# A nanobody against 7-cyano-7-deazaguanine reductase

The surface this nanobody covers on *Vulcanisaeta* 7-cyano-7-deazaguanine reductase is built mainly from a helix bearing acidic side chains, a neighboring strand and the loop that follows it. It offers hydrophobic spots for packing and exposed backbone for hydrogen bonds.

Target sequence: MIKSIVAKPVDRVELETGFTAICPIDGSVDNYSLRIMYRPRCSSDECTYVELSSLREFLDSFRNKAVYHEDVLNEIMNEIIEAANPSELTIILISEYKGIKYVIERKLNMPDY

Starting nanobody: EVQLVESGGGVVQPGRSLRLSCAASGFTISDSWMHWVRQAPGKGLEWIGNILRSGNTQYNPSLKSLVTISRDDSTNTLYLQMNSLRAEDTAIYYCARYDVNSPAGDSDFDRLSWGKGTLVTVSS

The predicted pose of the binder on its target:
């Protein structure tokens, strides 16, 4: 479960990391590159952010888990939204399967004041 | 078929409270990000707030002291409690579900699936 922290405002957060999972088709290891970009949701002088240690633990929980590329992207998106409720969110997931580079994206704008 | 049906609107006197309901069918509201939005006559859409799958809520700061969003998972119903109503709260109130599968648009509201709305008129 991804947790949040409350801290002073910034305009935008970008996170770049990687993790592994198992291909449901043939059992091979999928190596993912992940980029998360979001605008934090703020109230007054404080904003809510993704807590990085819990993000690391959540991503590492996919090791040895058989998941499709599209499903893991959406699971990560759901957890980011639940943790930080960002006003803007873009998630890019990159992998390679048998020489084919696979880049998929989710981009969301959530209602804000 | 996904449906959202708002109810509880009507004419109320200033200073009174009102609870709106939104009956949801075709999906489970506790698995969704649900919103309340309103539109006053001749005005644009105004976001009231949302409730996340966890039950955590967030509100428009200008309305935060006046409204509360809740849900009853056993009846699949979303609620908006409004207190100390004023004439400026006269609006059509919409229940909405955030639909990640809607085409991305320029507006924050483009990914909402809307109910039909319920009219609240605050008048003496």

Numbering runs sequentially along each chain and follows no antibody scheme. At the start, the binder's CDR1 and CDR2 loops meet the helix around target N78, I81 and E82. CDR3 follows the strand from target R106 to M110, and both CDR3 and the framework touch target P111.

Every structure here is computed rather than measured, as is every gain, loss or lack of change in binding. Each mutant is made by editing the best design so far and is compared with it.

## The helix face and its surroundings

Problem: What happens to predicted binding in the W33Y+L52K+Y98S+F109Y mutant?

Solution: It likely goes down sharply. Beforehand, binder W33 and L52 lie against the helix, binder Y98 covers target L108, M110 and P111, and binder F109 also touches that proline. The mutant cannot be placed reliably on the target, and no single edit can take the blame.

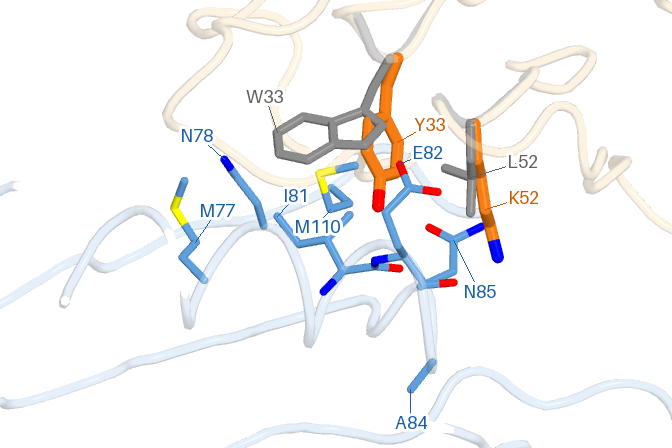
W33Y+L52K laid onto the earlier pose near target N78, I81, E82 and N85, with old side chains gray, new ones orange and target residues blue. These views use one predicted model apiece and draw its polar contacts as dashes; the description keeps to bonds found in a majority of the models.

Problem: True or false: W33Y alone changes predicted binding very little.

Solution: True. The tryptophan rests on target N78 and I81 and hydrogen-bonds to target E82. Tyrosine keeps the isoleucine contact and bonds to target N78 instead, so one aromatic hydrogen-bond donor seems to substitute for another. The starting design stays in place.

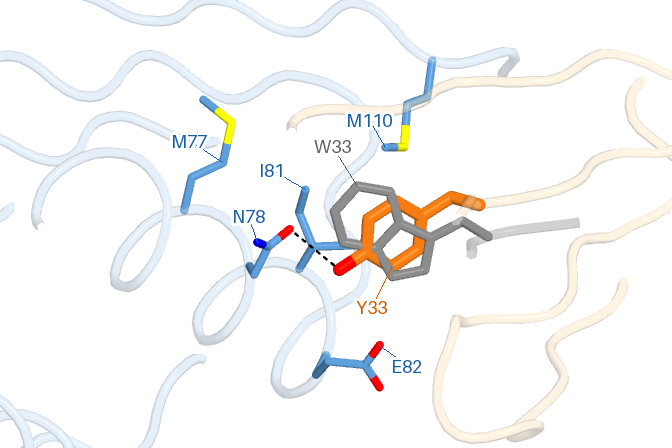
W33Y beside target N78, I81 and E82.

Problem: Does W33R do anything to modelled binding at all?

Solution: Yes, it is predicted to weaken it greatly. No dependable pose remains. Arginine might seem a natural partner for target E82, but the tryptophan also covers hydrophobic target I81, where a charged group may be costly to bury.

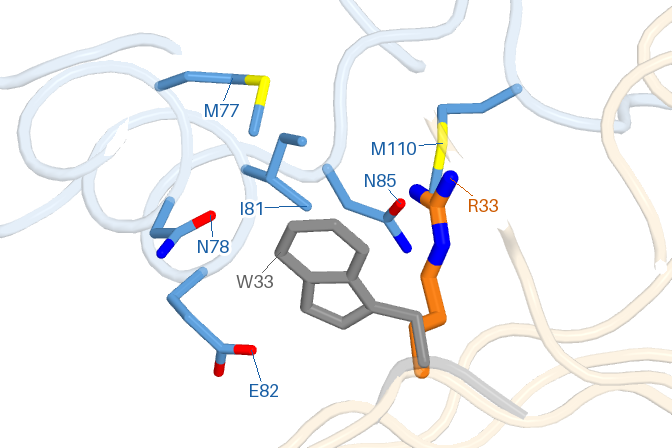
W33R laid onto the earlier pose, near target N78, I81 and E82.

Problem: Does W33G reduce the binder's predicted affinity?

Solution: No, computed affinity stays about as it is, and the edit is not kept. Glycine bonds to target E82 through its backbone. The binder shifts, bringing its L52 against target A83 and A84 while its H35 and W47 leave target P111. The new contacts may compensate for the missing ring.

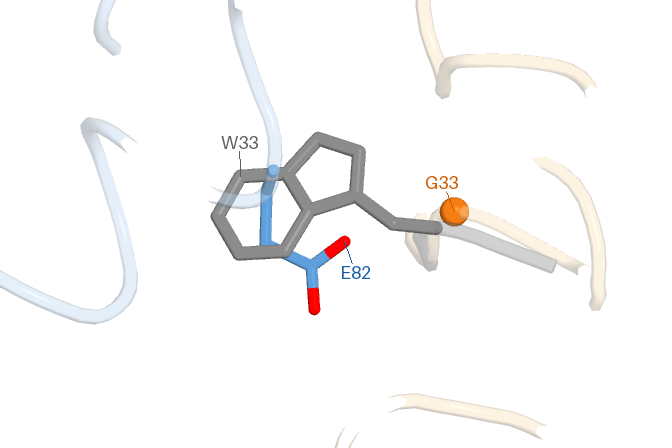
W33G beside target E82, with the old binder laid onto the new pose.

## The strand edge and the CDR2 contacts

Problem: What happens to predicted binding in the R111Y mutant?

Solution: It likely falls a long way. Binder R111 hydrogen-bonds to the backbone of target K107, though it sits near the like charge of target R106. Tyrosine removes that repulsion yet yields no credible pose. Perhaps a rigid ring fits the strand edge less well than a flexible chain.

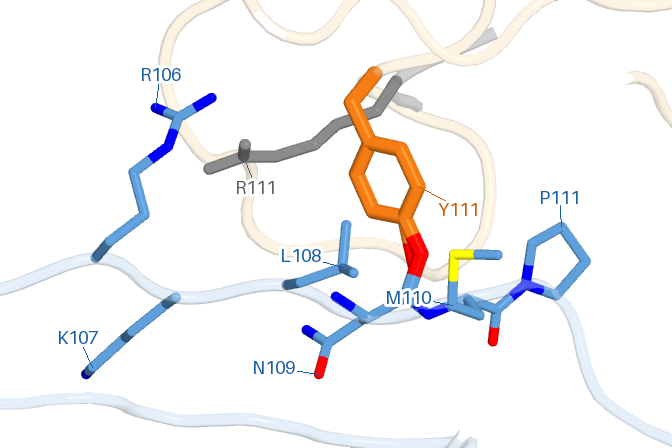
R111Y along target R106 through P111.

Problem: True or false: L52T makes little difference to computed binding.

Solution: False; predicted binding deteriorates severely. Binder L52 leans on target E82 and N85, and with threonine the placement becomes uncertain. A shorter, more polar side chain that branches near the backbone may fail to fill the same space.

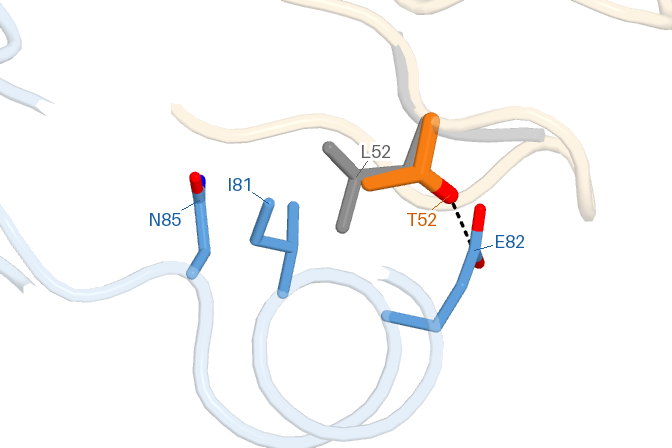
L52T near target I81, E82 and N85.

Problem: Does D108P have any effect on predicted binding?

Solution: Yes, it is expected to strengthen it, and the edit is carried forward. In CDR3, the aspartate touches target M110 and P111. Proline keeps both and adds target N109, while binder W33 reaches target M110. An uncharged ring plausibly suits this largely nonpolar patch and may also steady the loop.

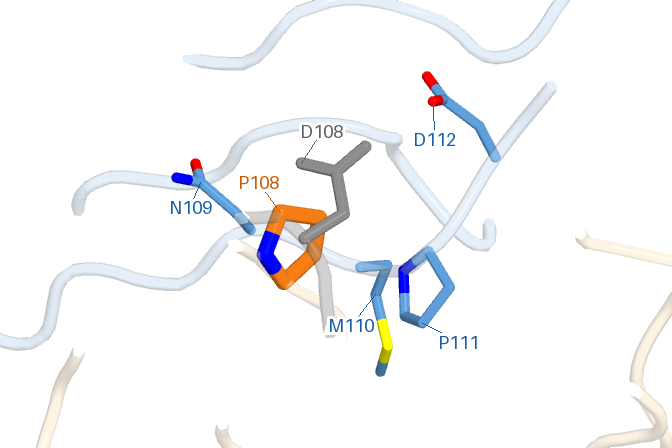
D108P beside target N109, M110, P111 and D112.

Problem: Does N50D lower the modelled affinity?

Solution: Yes, predicted affinity drops steeply. In the best design so far, binder N50 in CDR2 hydrogen-bonds to target N85. Aspartate finds no lasting partner, the pose shifts, and binder H35 leaves target P111. The two side chains are similar in size, which points to the added charge or the lost hydrogen-bond donor.

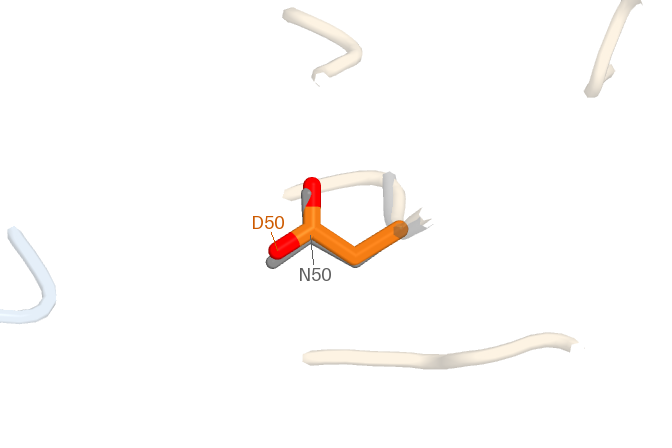
N50D with the old binder laid onto the new pose and no target residue close enough to draw.

Problem: What happens to computed binding in the Q58R mutant?

Solution: It likely goes down. Both glutamine and arginine at this CDR2 position lie against target R41 and N85, so the contacts alone do not explain the loss. Repulsion between the new arginine and target R41 is a reasonable guess.

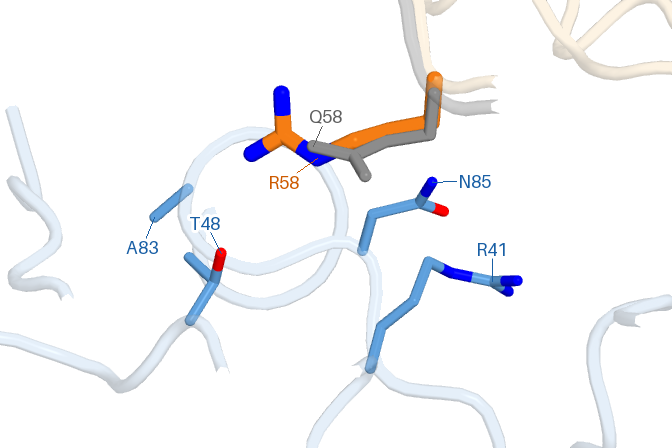
Q58R near target R41 and N85.

Problem: True or false: L52D+S54T+Y98A+F109L leaves predicted binding much the same.

Solution: False; modelled binding is far poorer, with no trustworthy pose. The CDR2 edits alter residues touching target E82, one of them placing an acid beside an acid. The CDR3 edits remove aromatic rings from around target P111. Either change could hurt, but their effects cannot be separated.

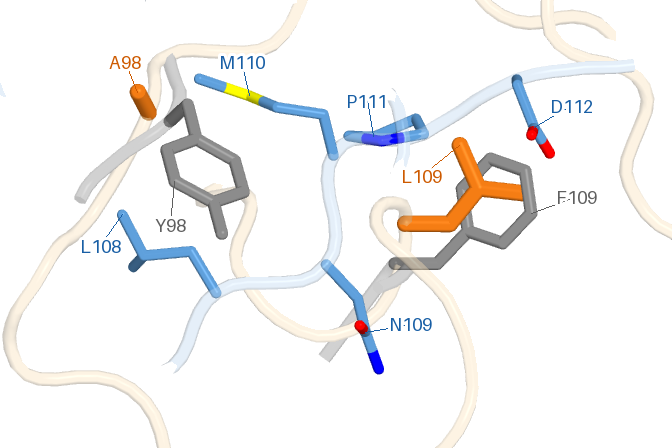
Y98A+F109L laid onto the earlier pose, near target L108, M110 and P111.

Problem: Does N101H do anything to predicted binding?

Solution: Yes, it is computed to weaken it drastically. Binder N101 in CDR3 hydrogen-bonds to target R106. The bulkier histidine may fit poorly beside that arginine, but the mutant's placement is too uncertain to show what replaces the bond.

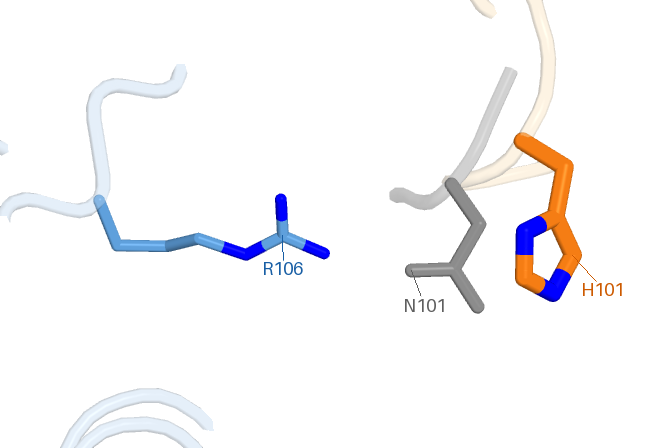
N101H laid onto the earlier pose beside target R106.

Problem: Does S54R reduce the predicted affinity for the target?

Solution: No, it is expected to raise it, and the edit joins D108P. Serine in CDR2 bonds to target E82 through both side chain and backbone. Arginine keeps the backbone bond, lies along target M1 and E82, and forms a salt bridge with target E79. Its reach and positive charge appear to suit this acidic part of the helix.

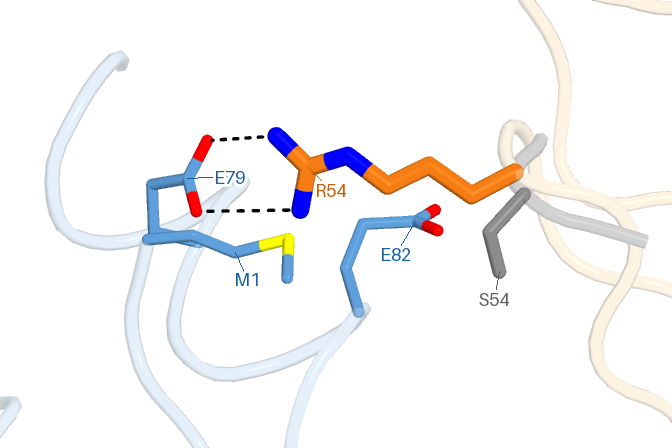
S54R with target M1, E79 and E82.

## Where the helix and strand meet

Problem: What happens to modelled binding in the Y98N mutant?

Solution: It likely declines. Binder Y98 spreads over target L108 through P111 and bonds to the backbone of target N109. Asparagine only grazes the strand, and binder N101 loses its bond to target R106. A small polar side chain probably cannot replace the ring's broad surface.

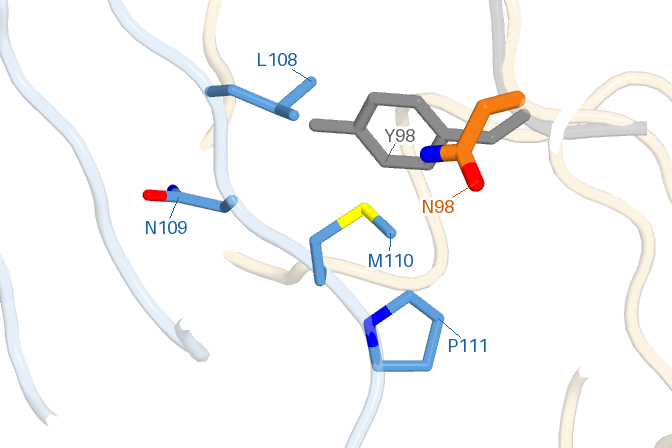
Y98N beside target L108, N109, M110 and P111.

Problem: True or false: W33Y+Q58A+Y98F+R111Q changes predicted binding very little.

Solution: False; predicted binding improves, and all these edits are carried forward. Binder Y33 bonds to target N78 in place of E82, and binder A58 largely withdraws from target R41. Binder F98 still covers the strand but lacks the hydroxyl that bonded to the backbone of target N109. Binder Q111 now bonds there, whereas the arginine bonded to target K107.

Elsewhere, binder A104 and G105 settle onto the strand, and binder N101 lets go of target R106. W33Y was neutral alone in an earlier background, and the credit here belongs to the combination.

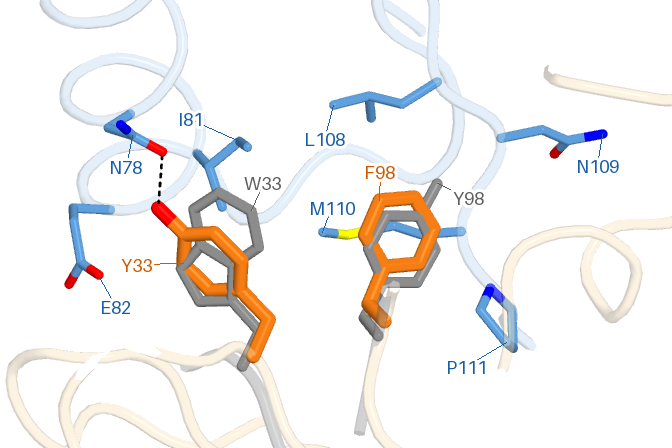
W33Y+Y98F with target N78, I81, L108, N109 and M110.

Problem: Does Y33K affect computed binding at all?

Solution: Yes, it is predicted to weaken it heavily. Lysine still touches target I81 but gives up the bond to target N78 and the contact with target M110. A new salt bridge from binder R53 to target E82 does not make up the difference. Together with W33R, this suggests that positive charge is unwelcome at binder position 33.

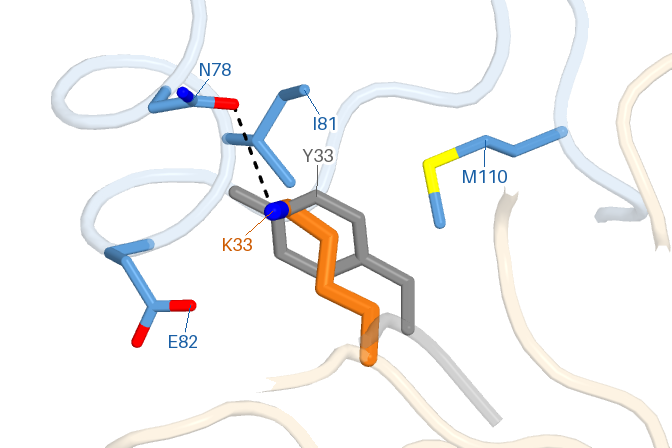
Y33K near target N78, I81, E82 and M110.

Problem: Does R53K+A58P+F98N+Q111L reduce predicted affinity?

Solution: Yes, computed affinity falls. Binder K53 preserves the bonds to the helix, and binder P58 merely brushes target N85. Binder N98 loses most of the ring's packing, while binder L111 trades the bond to target N109 for contact with target P111. The result echoes Y98N, although any of these edits could contribute.

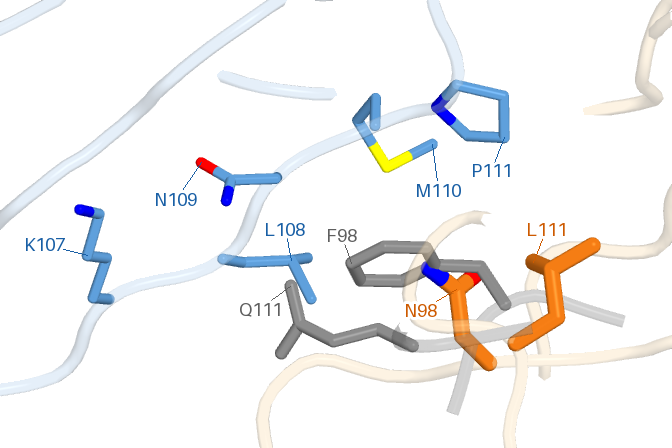
F98N+Q111L along target K107 through P111.

## The CDR3 rim and the CDR1 contact

Problem: What happens to predicted binding in the D106T mutant?

Solution: It likely stays put. Aspartate and threonine both just skim target N109, so this CDR3 side chain seems to contribute little to the interface. The edit is not kept.

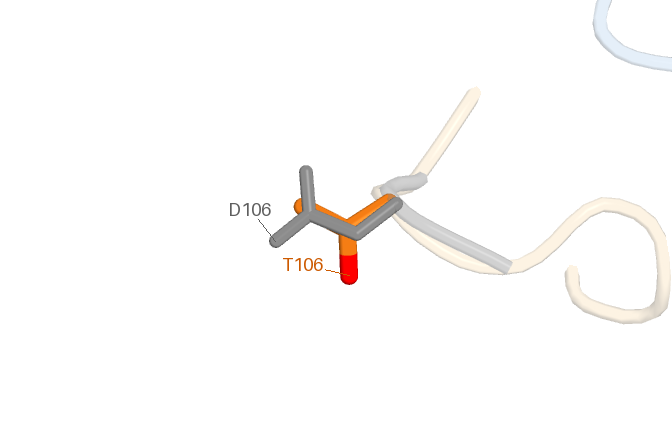
D106T, with no target residue near enough to be drawn.

Problem: True or false: Y33H has little effect on modelled binding.

Solution: False; predicted binding deteriorates. Histidine retains the bond to target N78 and the contact with target I81 but no longer reaches target M110, and binder H35 loses target P111. The smaller, more polar ring may suit this pose less well. Size alone is not the explanation, since glycine was tolerated earlier in a shifted pose.

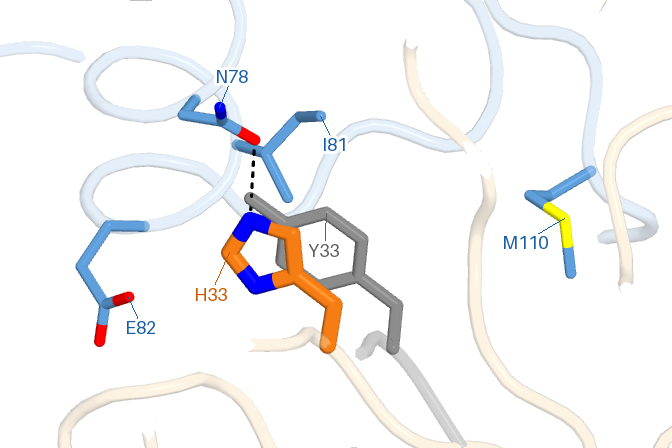
Y33H beside target N78, I81 and M110.

Problem: Does F98Y+A104S+S107D+P108D do anything to predicted binding?

Solution: Yes, it is expected to weaken it. Binder Y98 still covers target L108 and M110, but binder S104 loses the alanine's hold on target K107 and L108. Binder D107 makes no stable contact, and binder D108 leaves target P111. A more polar, acidic CDR3 may lie less snugly on the strand. That agrees with the earlier gain from D108P without isolating a cause.

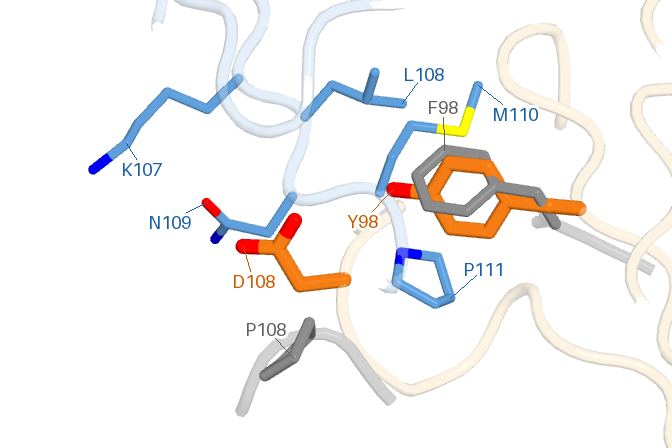
F98Y+P108D near target L108, N109, M110 and P111.

## The whole interface

The best design overall carries W33Y+S54R+Q58A+Y98F+D108P+R111Q, and its predicted binding ranks far above that of the start.

Final nanobody: EVQLVESGGGVVQPGRSLRLSCAASGFTISDSYMHWVRQAPGKGLEWIGNILRRGNTAYNPSLKSLVTISRDDSTNTLYLQMNSLRAEDTAIYYCARFDVNSPAGDSPFDQLSWGKGTLVTVSS

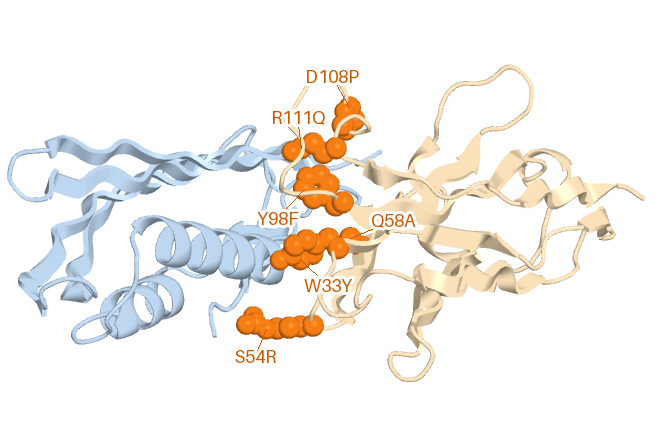
The final complex, with the target pale blue, the binder pale orange and the side chains that differ from the start as orange spheres.

Along the helix, the predictions favor tyrosine or tryptophan at binder position 33, covering target I81 and offering a hydrogen bond nearby. In CDR2 they favor a neutral amide at 50 for target N85, leucine at 52 for packing, and arginine at 54 to reach target E79. The backbone of binder residues 53 and 54 holds target E82.

Along the strand, they favor an aromatic ring at binder position 98 over target L108 and M110, and proline at binder position 108. That proline joins binder H35, W47, F109 and L112 around target P111. A flexible hydrogen-bond donor at binder position 111 suits the exposed backbone, though glutamine there and alanine at 58 are supported only as part of a combination.

In the binder, the predictions argue against positive charge or histidine at 33, aspartate at 50, threonine at 52, arginine at 58, a small side chain at 98, histidine at 101 and tyrosine at 111. Even on this acidic helix, they favor added positive charge only where it can reach a partner without displacing hydrophobic packing.